# Mutations in a nanobody designed against Triticinae heat shock protein STI

Target, heat shock protein STI (possibly a single domain): MEIKQLEDDNFVKERVSDLKRQADEAFKKQGYLNASVLYTQALKMDNFDAKLLSNRSLCWLRMGDGQRAFDDAAKCKRLRPKWAKAHYRQGAALMFMKEYMLRIPHSRVV

Starting nanobody, numbered sequentially along the chain: QVQLQESGGGLVQAGGSLRLSCAVSGSVFSINSVDWYRQAPGKQRELVASLNSFGRPNYADSVKGRFTITRDNAKNTVYLQMNSLKPEDTAVYYCHAEASLRSNPYLANHYWGQGTQVTVSS

The two are predicted to dock like this:
Amino acid sequence: MEIKQLEDDNFVKERVSDLKRQADEAFKKQGYLNASVLYTQALKMDNFDAKLLSNRSLCWLRMGDGQRAFDDAAKCKRLRPKWAKAHYRQGAALMFMKEYMLRIPHSRVV
Amino acid sequence: QVQLQESGGGLVQAGGSLRLSCAVSGSVFSINSVDWYRQAPGKQRELVASLNSFGRPNYADSVKGRFTITRDNAKNTVYLQMNSLKPEDTAVYYCHAEASLRSNPYLANHYWGQGTQVTVSS
């Protein structure tokens, strides 16, 4: 009963750790899409892991997807509001989106 | 496009119960997780409960044992059963989902509902 639940929790933790390791390796090789897919698989198993969200946010930013980077960083910050990296990730995504909007001069006219 | 619609909020006496619903609609390929957040006036939005894609729940300590999150896959709806309500549970409750669309099943998107008010009177 409790032993089976603890063994199931260990399996999930080990699987998440393995997926994160694979994602980190893909990231080092600049495979940001592959890394994001692996982080997403890990997040399906552990959706409370702020470190996974922080890492996936960076993947999105490196691929030029400011909105997805912001969405992941915002959830990361809500999970760990005193974690400095969470604030940095959200700020980086906001700055990316603001700079992008400023670089589209003809698109800003309705 | 994906839309979330919360319902079930209202006014209830302390010790009472409410069940919130979050209906997910649109061209969804998969729902990776559904979360419930709440925000009381003058406070930060806090995570209350979450359900991952395997149906494993997780709860904030302040609601553990009183709140239960469940999912009805046939209706694409997630529920938050709130028992033994306290005045401190008074807040706007928001549904949040991470989901992928049929147009690109490998990208994860975040969606928020408009919120539903829960008021617990003493």
């Amino acid at each position: 009963m409790e032993i089976k639940q603890l063994e199931d929790d260990n399996f999930v933790k080990e699987r998440v750790s393995d997926l994160k390791r694979q994602a980190d390796e893909a990231f080092k090789k600049q495979g940001y899409l592959n890394a994001s897919v692996l982080y997403t698989q890990a997040l399906k198993m552990d959706n409370f892991d702020a470190k996974l969200l922080s890492n996936r946010s960076l993947c999105w930013l490196r691929m030029g997807d400011g909105q997805r980077a912001f969405d992941d960083a915002a959830k990361c910050k809500r999970l760990r509001p005193k974690w400095a990296k969470a604030h940095y990730r959200q700020g980086a995504a906001l700055m990316f989106m603001k700079e992008y909007m400023l670089r589209i001069p003809h698109s800003r006219v309705v | 496009q994906v839309q979330l619609q919360e319902s079930g909020g209202g006014l209830v006496q302390a010790g009472g119960s409410l069940r919130l619903s979050c209906a997910v609609s649109g061209s969804v390929f998969s729902i990776n997780s559904v979360d419930w957040y709440r925000q009381a006036p003058g406070k930060q939005r806090e995570l209350v409960a979450s359900l991952n894609s395997f149906g494993r729940p997780n709860y904030a300590d302040s609601v553990k044992g009183r709140f239960t999150i469940t999912r009805d896959n046939a209706k694409n709806t997630v529920y938050l059963q709130m028992n033994s309500l306290k005045p401190e549970d008074t807040a706007v409750y928001y549904c949040h989902a991470e989901a992928s669309l049929r147009s690109n099943p490998y990208l994860a998107n975040h969606y928020w509902g408009q919120g539903t008010q829960v008021t617990v009177s003493s």

All structures and changes in binding described here are computational predictions, not laboratory measurements.

## Trial 1: N109Q

N109Q is predicted to weaken binding relative to the starting design, which serves as the template until a variant improves on it. Asn109 in CDR3 hydrogen-bonds to target Arg68, whereas the glutamine variant cannot be placed reliably on the target. Glutamine keeps the amide but adds a methylene, which may carry that group past its partner.

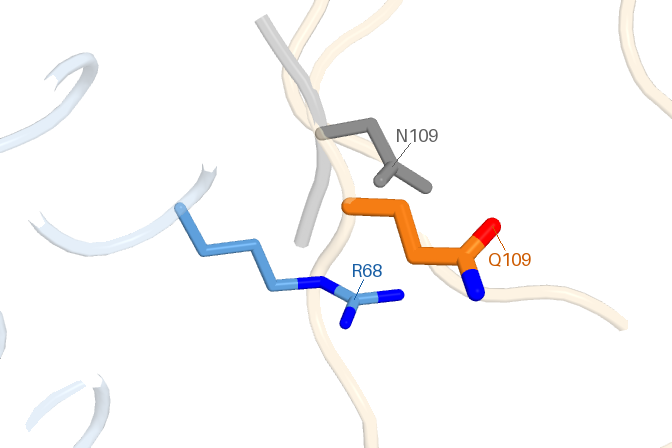
N109Q near target Arg68, with the old side chain in gray, the new one in orange and the target in blue. Each close-up shows one of several predicted models, with close polar atoms joined by dashes; the discussion ignores those that don't recur across predictions.

## Trial 2: D35W

The D35W variant is a poorer predicted binder. Asp35 in CDR1 forms a hydrogen bond with target Asn47 and a salt bridge with target Lys75. With tryptophan, the binding mode becomes uncertain, plausibly because a bulky, neutral ring cannot stand in for a compact carboxylate between these polar partners.

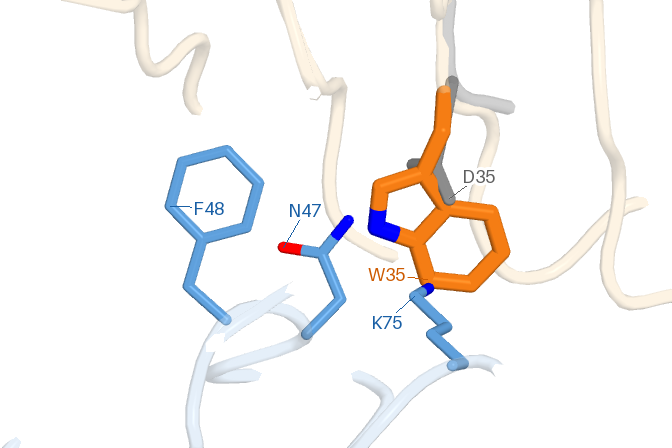
D35W laid onto the earlier design's pose, with target Asn47, Phe48 and Lys75.

## Trial 3: S53P and N58D

Together, the CDR2 mutations S53P and N58D are predicted to be harmful. In the template, Ser53 rests against target Lys44 and Asn58 against target Phe48, but the variant has no dependable pose. Proline removes a backbone NH, and aspartate brings negative charge near target Asp46. Either could be responsible.

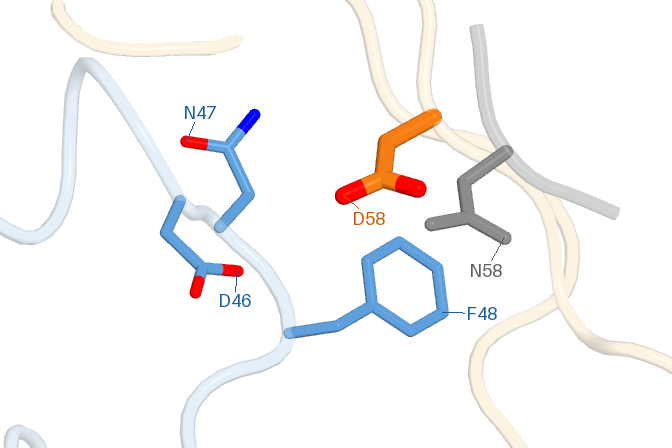
N58D with target Asp46, Asn47 and Phe48.

## Trial 4: S30G and S33D

Combining S30G and S33D in CDR1 is predicted to weaken binding. Ser30 only grazes target Lys44, while Ser33 lies against target Asn47. The variant's placement is unresolved. Glycine may loosen the loop, or a new carboxylate near the binder's own Asp35 may be unfavorable, but the trial does not separate these effects.

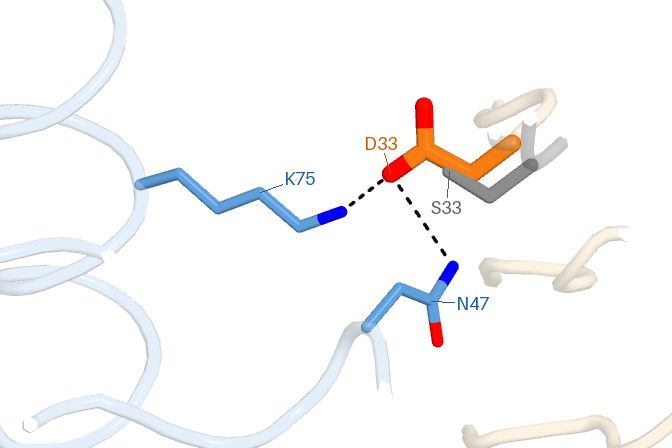
S33D with target Asn47 and Lys75.

## Trial 5: E98D

E98D is predicted to strengthen binding greatly, and the variant becomes the template. Like glutamate, aspartate at this CDR3 position forms a salt bridge with target Arg56 and sits near the like-charged target Asp72. Elsewhere, the backbone of binder Leu51 gains a hydrogen bond to target Asn47, binder Phe54 meets target Val12, and binder Leu47 leaves target Leu79. The shorter acid may let the nanobody seat better, although the unchanged contacts at position 98 do not explain so large a gain.

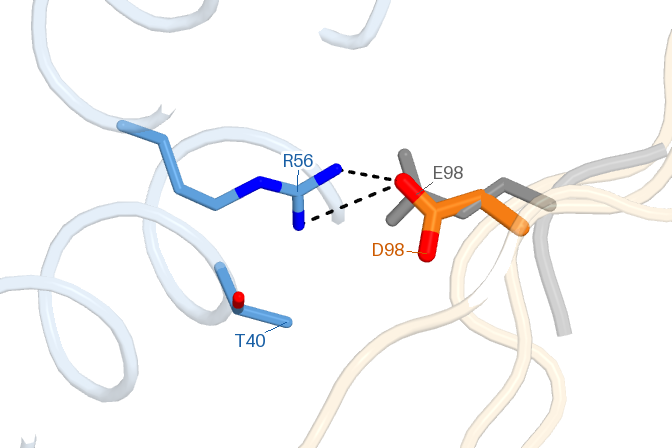
E98D with target Thr40 and Arg56.

## Trial 6: P57K

P57K is predicted to be very harmful, and it is not adopted. Pro57 in CDR2 has no consistent contact with the target, yet the lysine variant lacks a reliable binding mode. Direct contacts offer no explanation. The rigid proline may help to orient the neighboring binder residues that do reach the target.

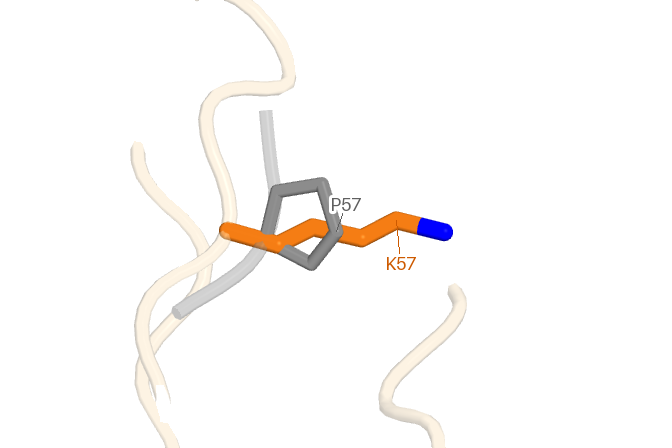
P57K, with no target residue close enough to be drawn.

## Trial 7: N32T and L107Q

With N32T and L107Q, the nanobody is a much poorer predicted binder. In CDR1, Asn32 touches target Thr40 and Lys44, whereas threonine touches Leu43 and Lys44. In CDR3, Gln107 keeps the leucine's contacts with target Trp60 and Arg68, though a polar amide may suit the indole surface less well. Binder His110 also loses contact with target Lys75, and binder Trp112 with target Arg78. The loss cannot be assigned to either mutation alone.

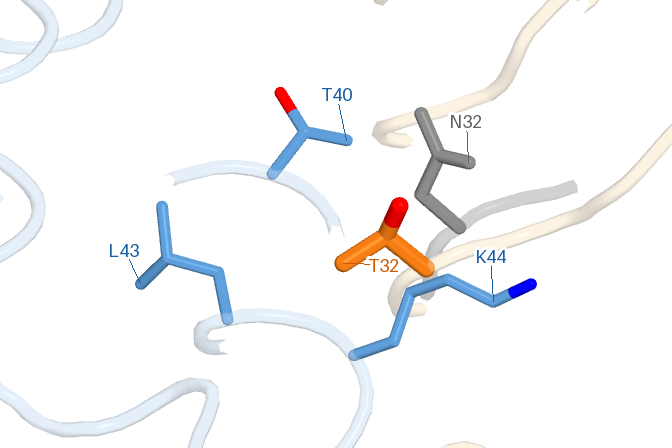
N32T with target Thr40, Leu43 and Lys44.

## Trial 8: N58R

N58R is predicted to be helpful and joins E98D in the template. Arginine retains the asparagine's packing against target Phe48 and adds a salt bridge to target Asp46. This charge pairing probably accounts for the gain, and it is consistent with the poorer result for the pair containing N58D. The improvement comes despite the loss of the contacts that binder Leu51 and Phe54 acquired in trial 5.

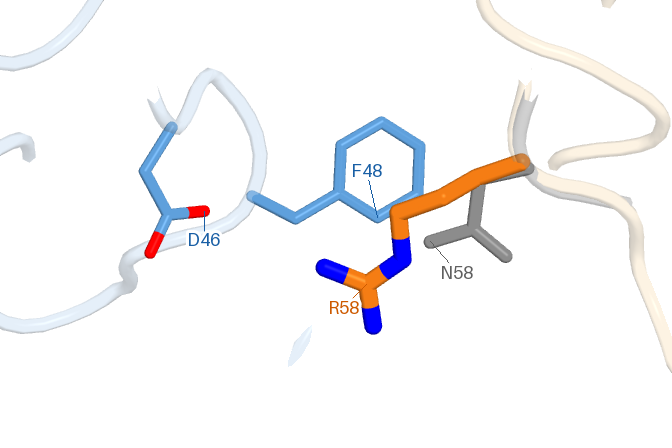
N58R with target Asp46 and Phe48.

## Trial 9: S53A

The S53A variant is a better predicted binder and takes over as the template. Both serine and alanine lie against target Lys44 and make a main-chain hydrogen bond with it. Alanine gives up the hydroxyl's additional bond to the Lys44 backbone, while binder Ser30 gains a hydrogen bond to that lysine. The hydroxyl thus appears dispensable. The main-chain bond may matter more, and the proline tried earlier could have disturbed it.

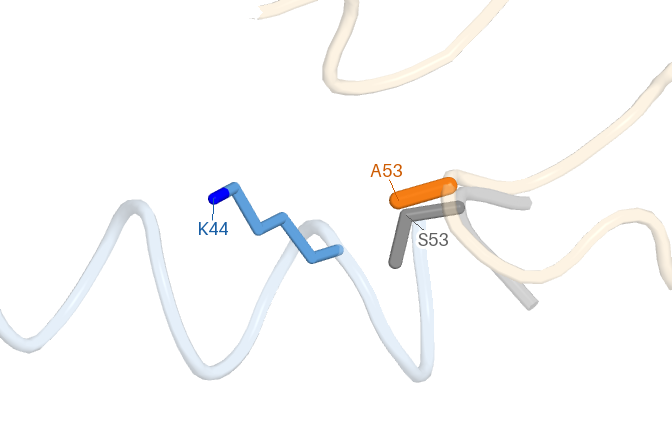
S53A with target Lys44.

## Trial 10: N52Y

N52Y is predicted to weaken binding severely and is discarded. In the current template, Asn52 of CDR2 only brushes target Lys44, Met45 and Asn47. With tyrosine, no trustworthy pose emerges. Light contact need not mean spare room, and the ring may be too large for the space where CDR2 approaches the target backbone.

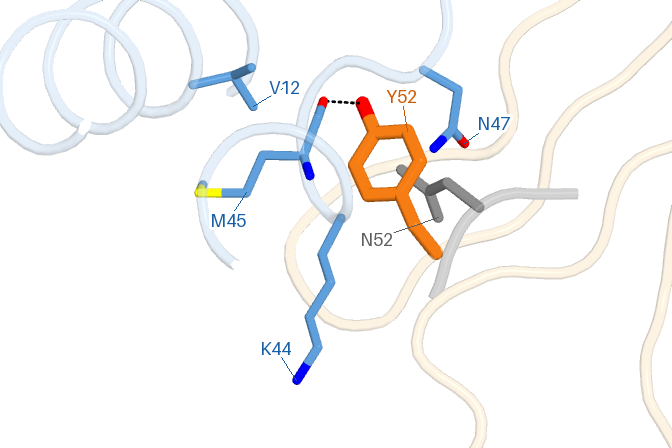
N52Y with target Val12, Lys44, Met45 and Asn47.

## Trial 11: S50D

The prediction for S50D is that it is very harmful, so the template keeps its serine. Aspartate at this CDR2 position preserves the hydrogen bond to target Asn47 and the packing on target Phe48, and it also presses against Asn47. Binder Ser30 loses its bond to target Lys44. The largely preserved contacts do not explain the drop, but partly burying a charge beside a phenyl ring may be costly.

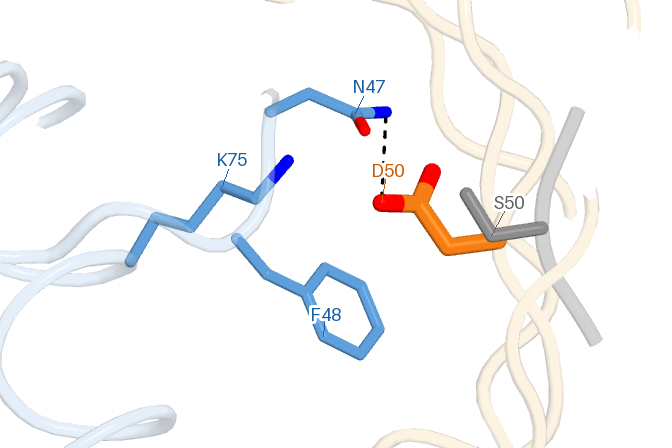
S50D with target Asn47, Phe48 and Lys75.

## Trial 12: N109L

N109L yields a far poorer predicted binder. Leucine cannot reproduce the hydrogen bond from Asn109 to target Arg68, and the variant's position on the target is uncertain. Taken with N109Q, this suggests that the site needs a side chain that is both short and polar.

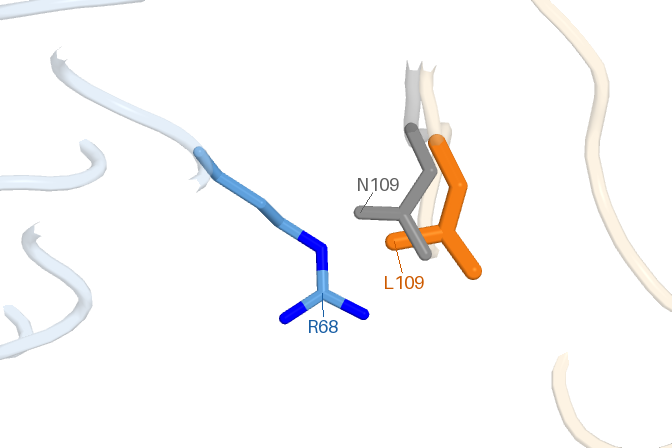
N109L with target Arg68.

## Trial 13: N32Y

N32Y is predicted to weaken binding sharply. Asn32 sits against target Lys44, and the tyrosine variant has no well-defined pose. The ring may crowd the target helix. Size would not explain the earlier result with the smaller threonine, but that variant also carried L107Q.

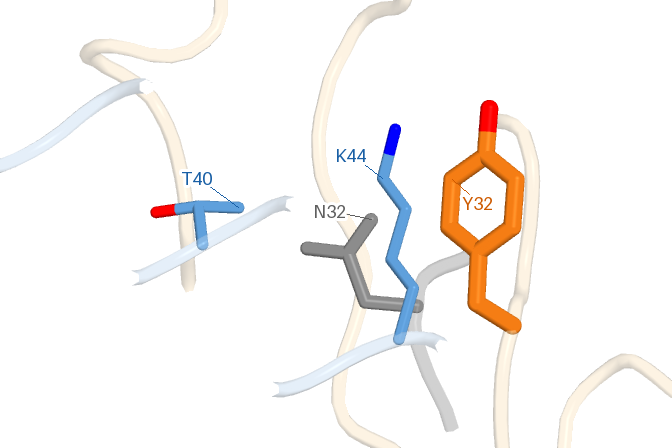
N32Y with target Thr40 and Lys44.

## Trial 14: S30E

S30E is predicted to be harmless, with no clear gain, and the template is unchanged. The hydrogen bond from Ser30 to target Lys44 gives way to packing and a salt bridge with the same residue. The cost of desolvating and ordering flexible, charged side chains may offset their attraction.

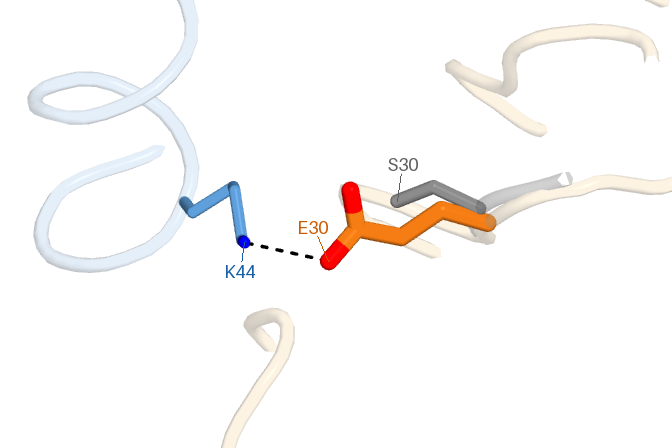
S30E with target Lys44.

## Trial 15: N109D

N109D leaves predicted binding about the same and is not carried forward. In place of the asparagine's hydrogen bond, aspartate packs against target Arg68 and forms a salt bridge with it, but it also lies near target Asp71. Attraction and repulsion may roughly cancel. Unlike glutamine or leucine, aspartate preserves both the length and the polarity of asparagine, which may be why it is tolerated.

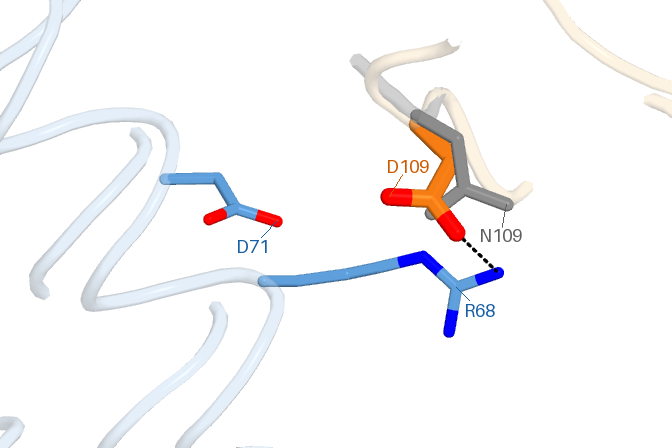
N109D with target Arg68 and Asp71.

## Trial 16: N104Q and Y106D

The CDR3 pair N104Q and Y106D is predicted to strengthen binding, and both mutations enter the template. Asn104 has no persistent target contact, whereas glutamine just reaches target Arg68. Asp106 lies against target Val37, as the tyrosine did, and binder Asn109 now packs against Arg68. A small adjustment of the loop is possible, but these modest changes do not clearly explain the gain, and neither mutation is tested alone.

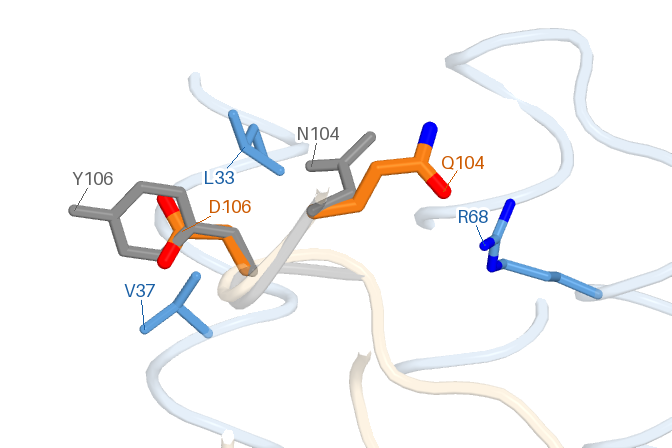
Y106D and N104Q with target Leu33, Val37 and Arg68.

## Final design

The best design carries S53A, N58R, E98D, N104Q and Y106D. It is a much better predicted binder than the starting nanobody, and its interface is modelled with confidence.

Final sequence: QVQLQESGGGLVQAGGSLRLSCAVSGSVFSINSVDWYRQAPGKQRELVASLNAFGRPRYADSVKGRFTITRDNAKNTVYLQMNSLKPEDTAVYYCHADASLRSQPDLANHYWGQGTQVTVSS

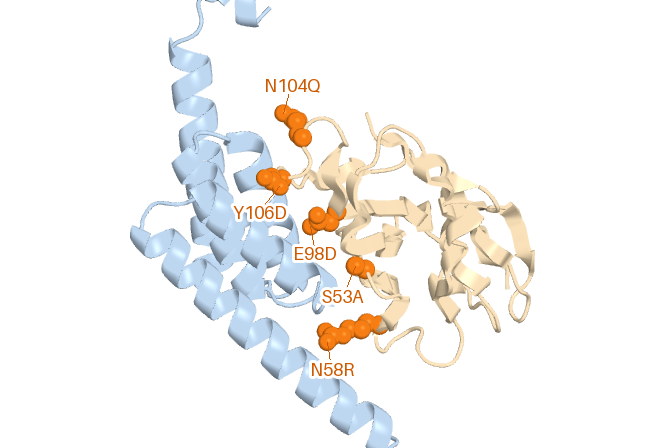
The whole final complex, with the target in pale blue, the binder in pale orange and the side chains that differ from the start as orange spheres.

## What the predictions favor

Along the target's Lys44 to Phe48 segment, the predictions favor compact binder residues: Asn32, Ser33, a neutral Ser50, Asn52, and an Ala53 that keeps its main-chain bond to target Lys44. Binder position 30 accepts serine or glutamate. Binder Leu47 and Phe54 supply nonpolar packing on target Phe48 and Met45, respectively, although neither is varied here.

Charge pairs flank this segment. Binder Asp35 meets target Lys75, binder Arg56 meets target Asp9, and binder Arg58 meets target Asp46. Opposite the target's own Arg56, aspartate is strongly preferred to glutamate at binder position 98.

CDR3 covers the target helices, with Asp106 on target Val37, Leu107 on target Trp60 and Arg68, and His110 on target Asp71, Asp72 and Lys75. Binder position 109 favors asparagine or aspartate beside target Arg68, and the framework residues Tyr37 and Trp112 rest on target Arg78. Gln104 and Asp106 are supported only as a pair.

The predictions argue against large aromatic residues at binder positions 32, 35 and 52, aspartate at 50, glutamine or leucine at 109, and lysine in place of Pro57. They also disfavor the combinations S53P with N58D, S30G with S33D, and N32T with L107Q. An added salt bridge brings a predicted gain at position 58, where it supplements existing packing, but none at 30 or 109, where it replaces a hydrogen bond.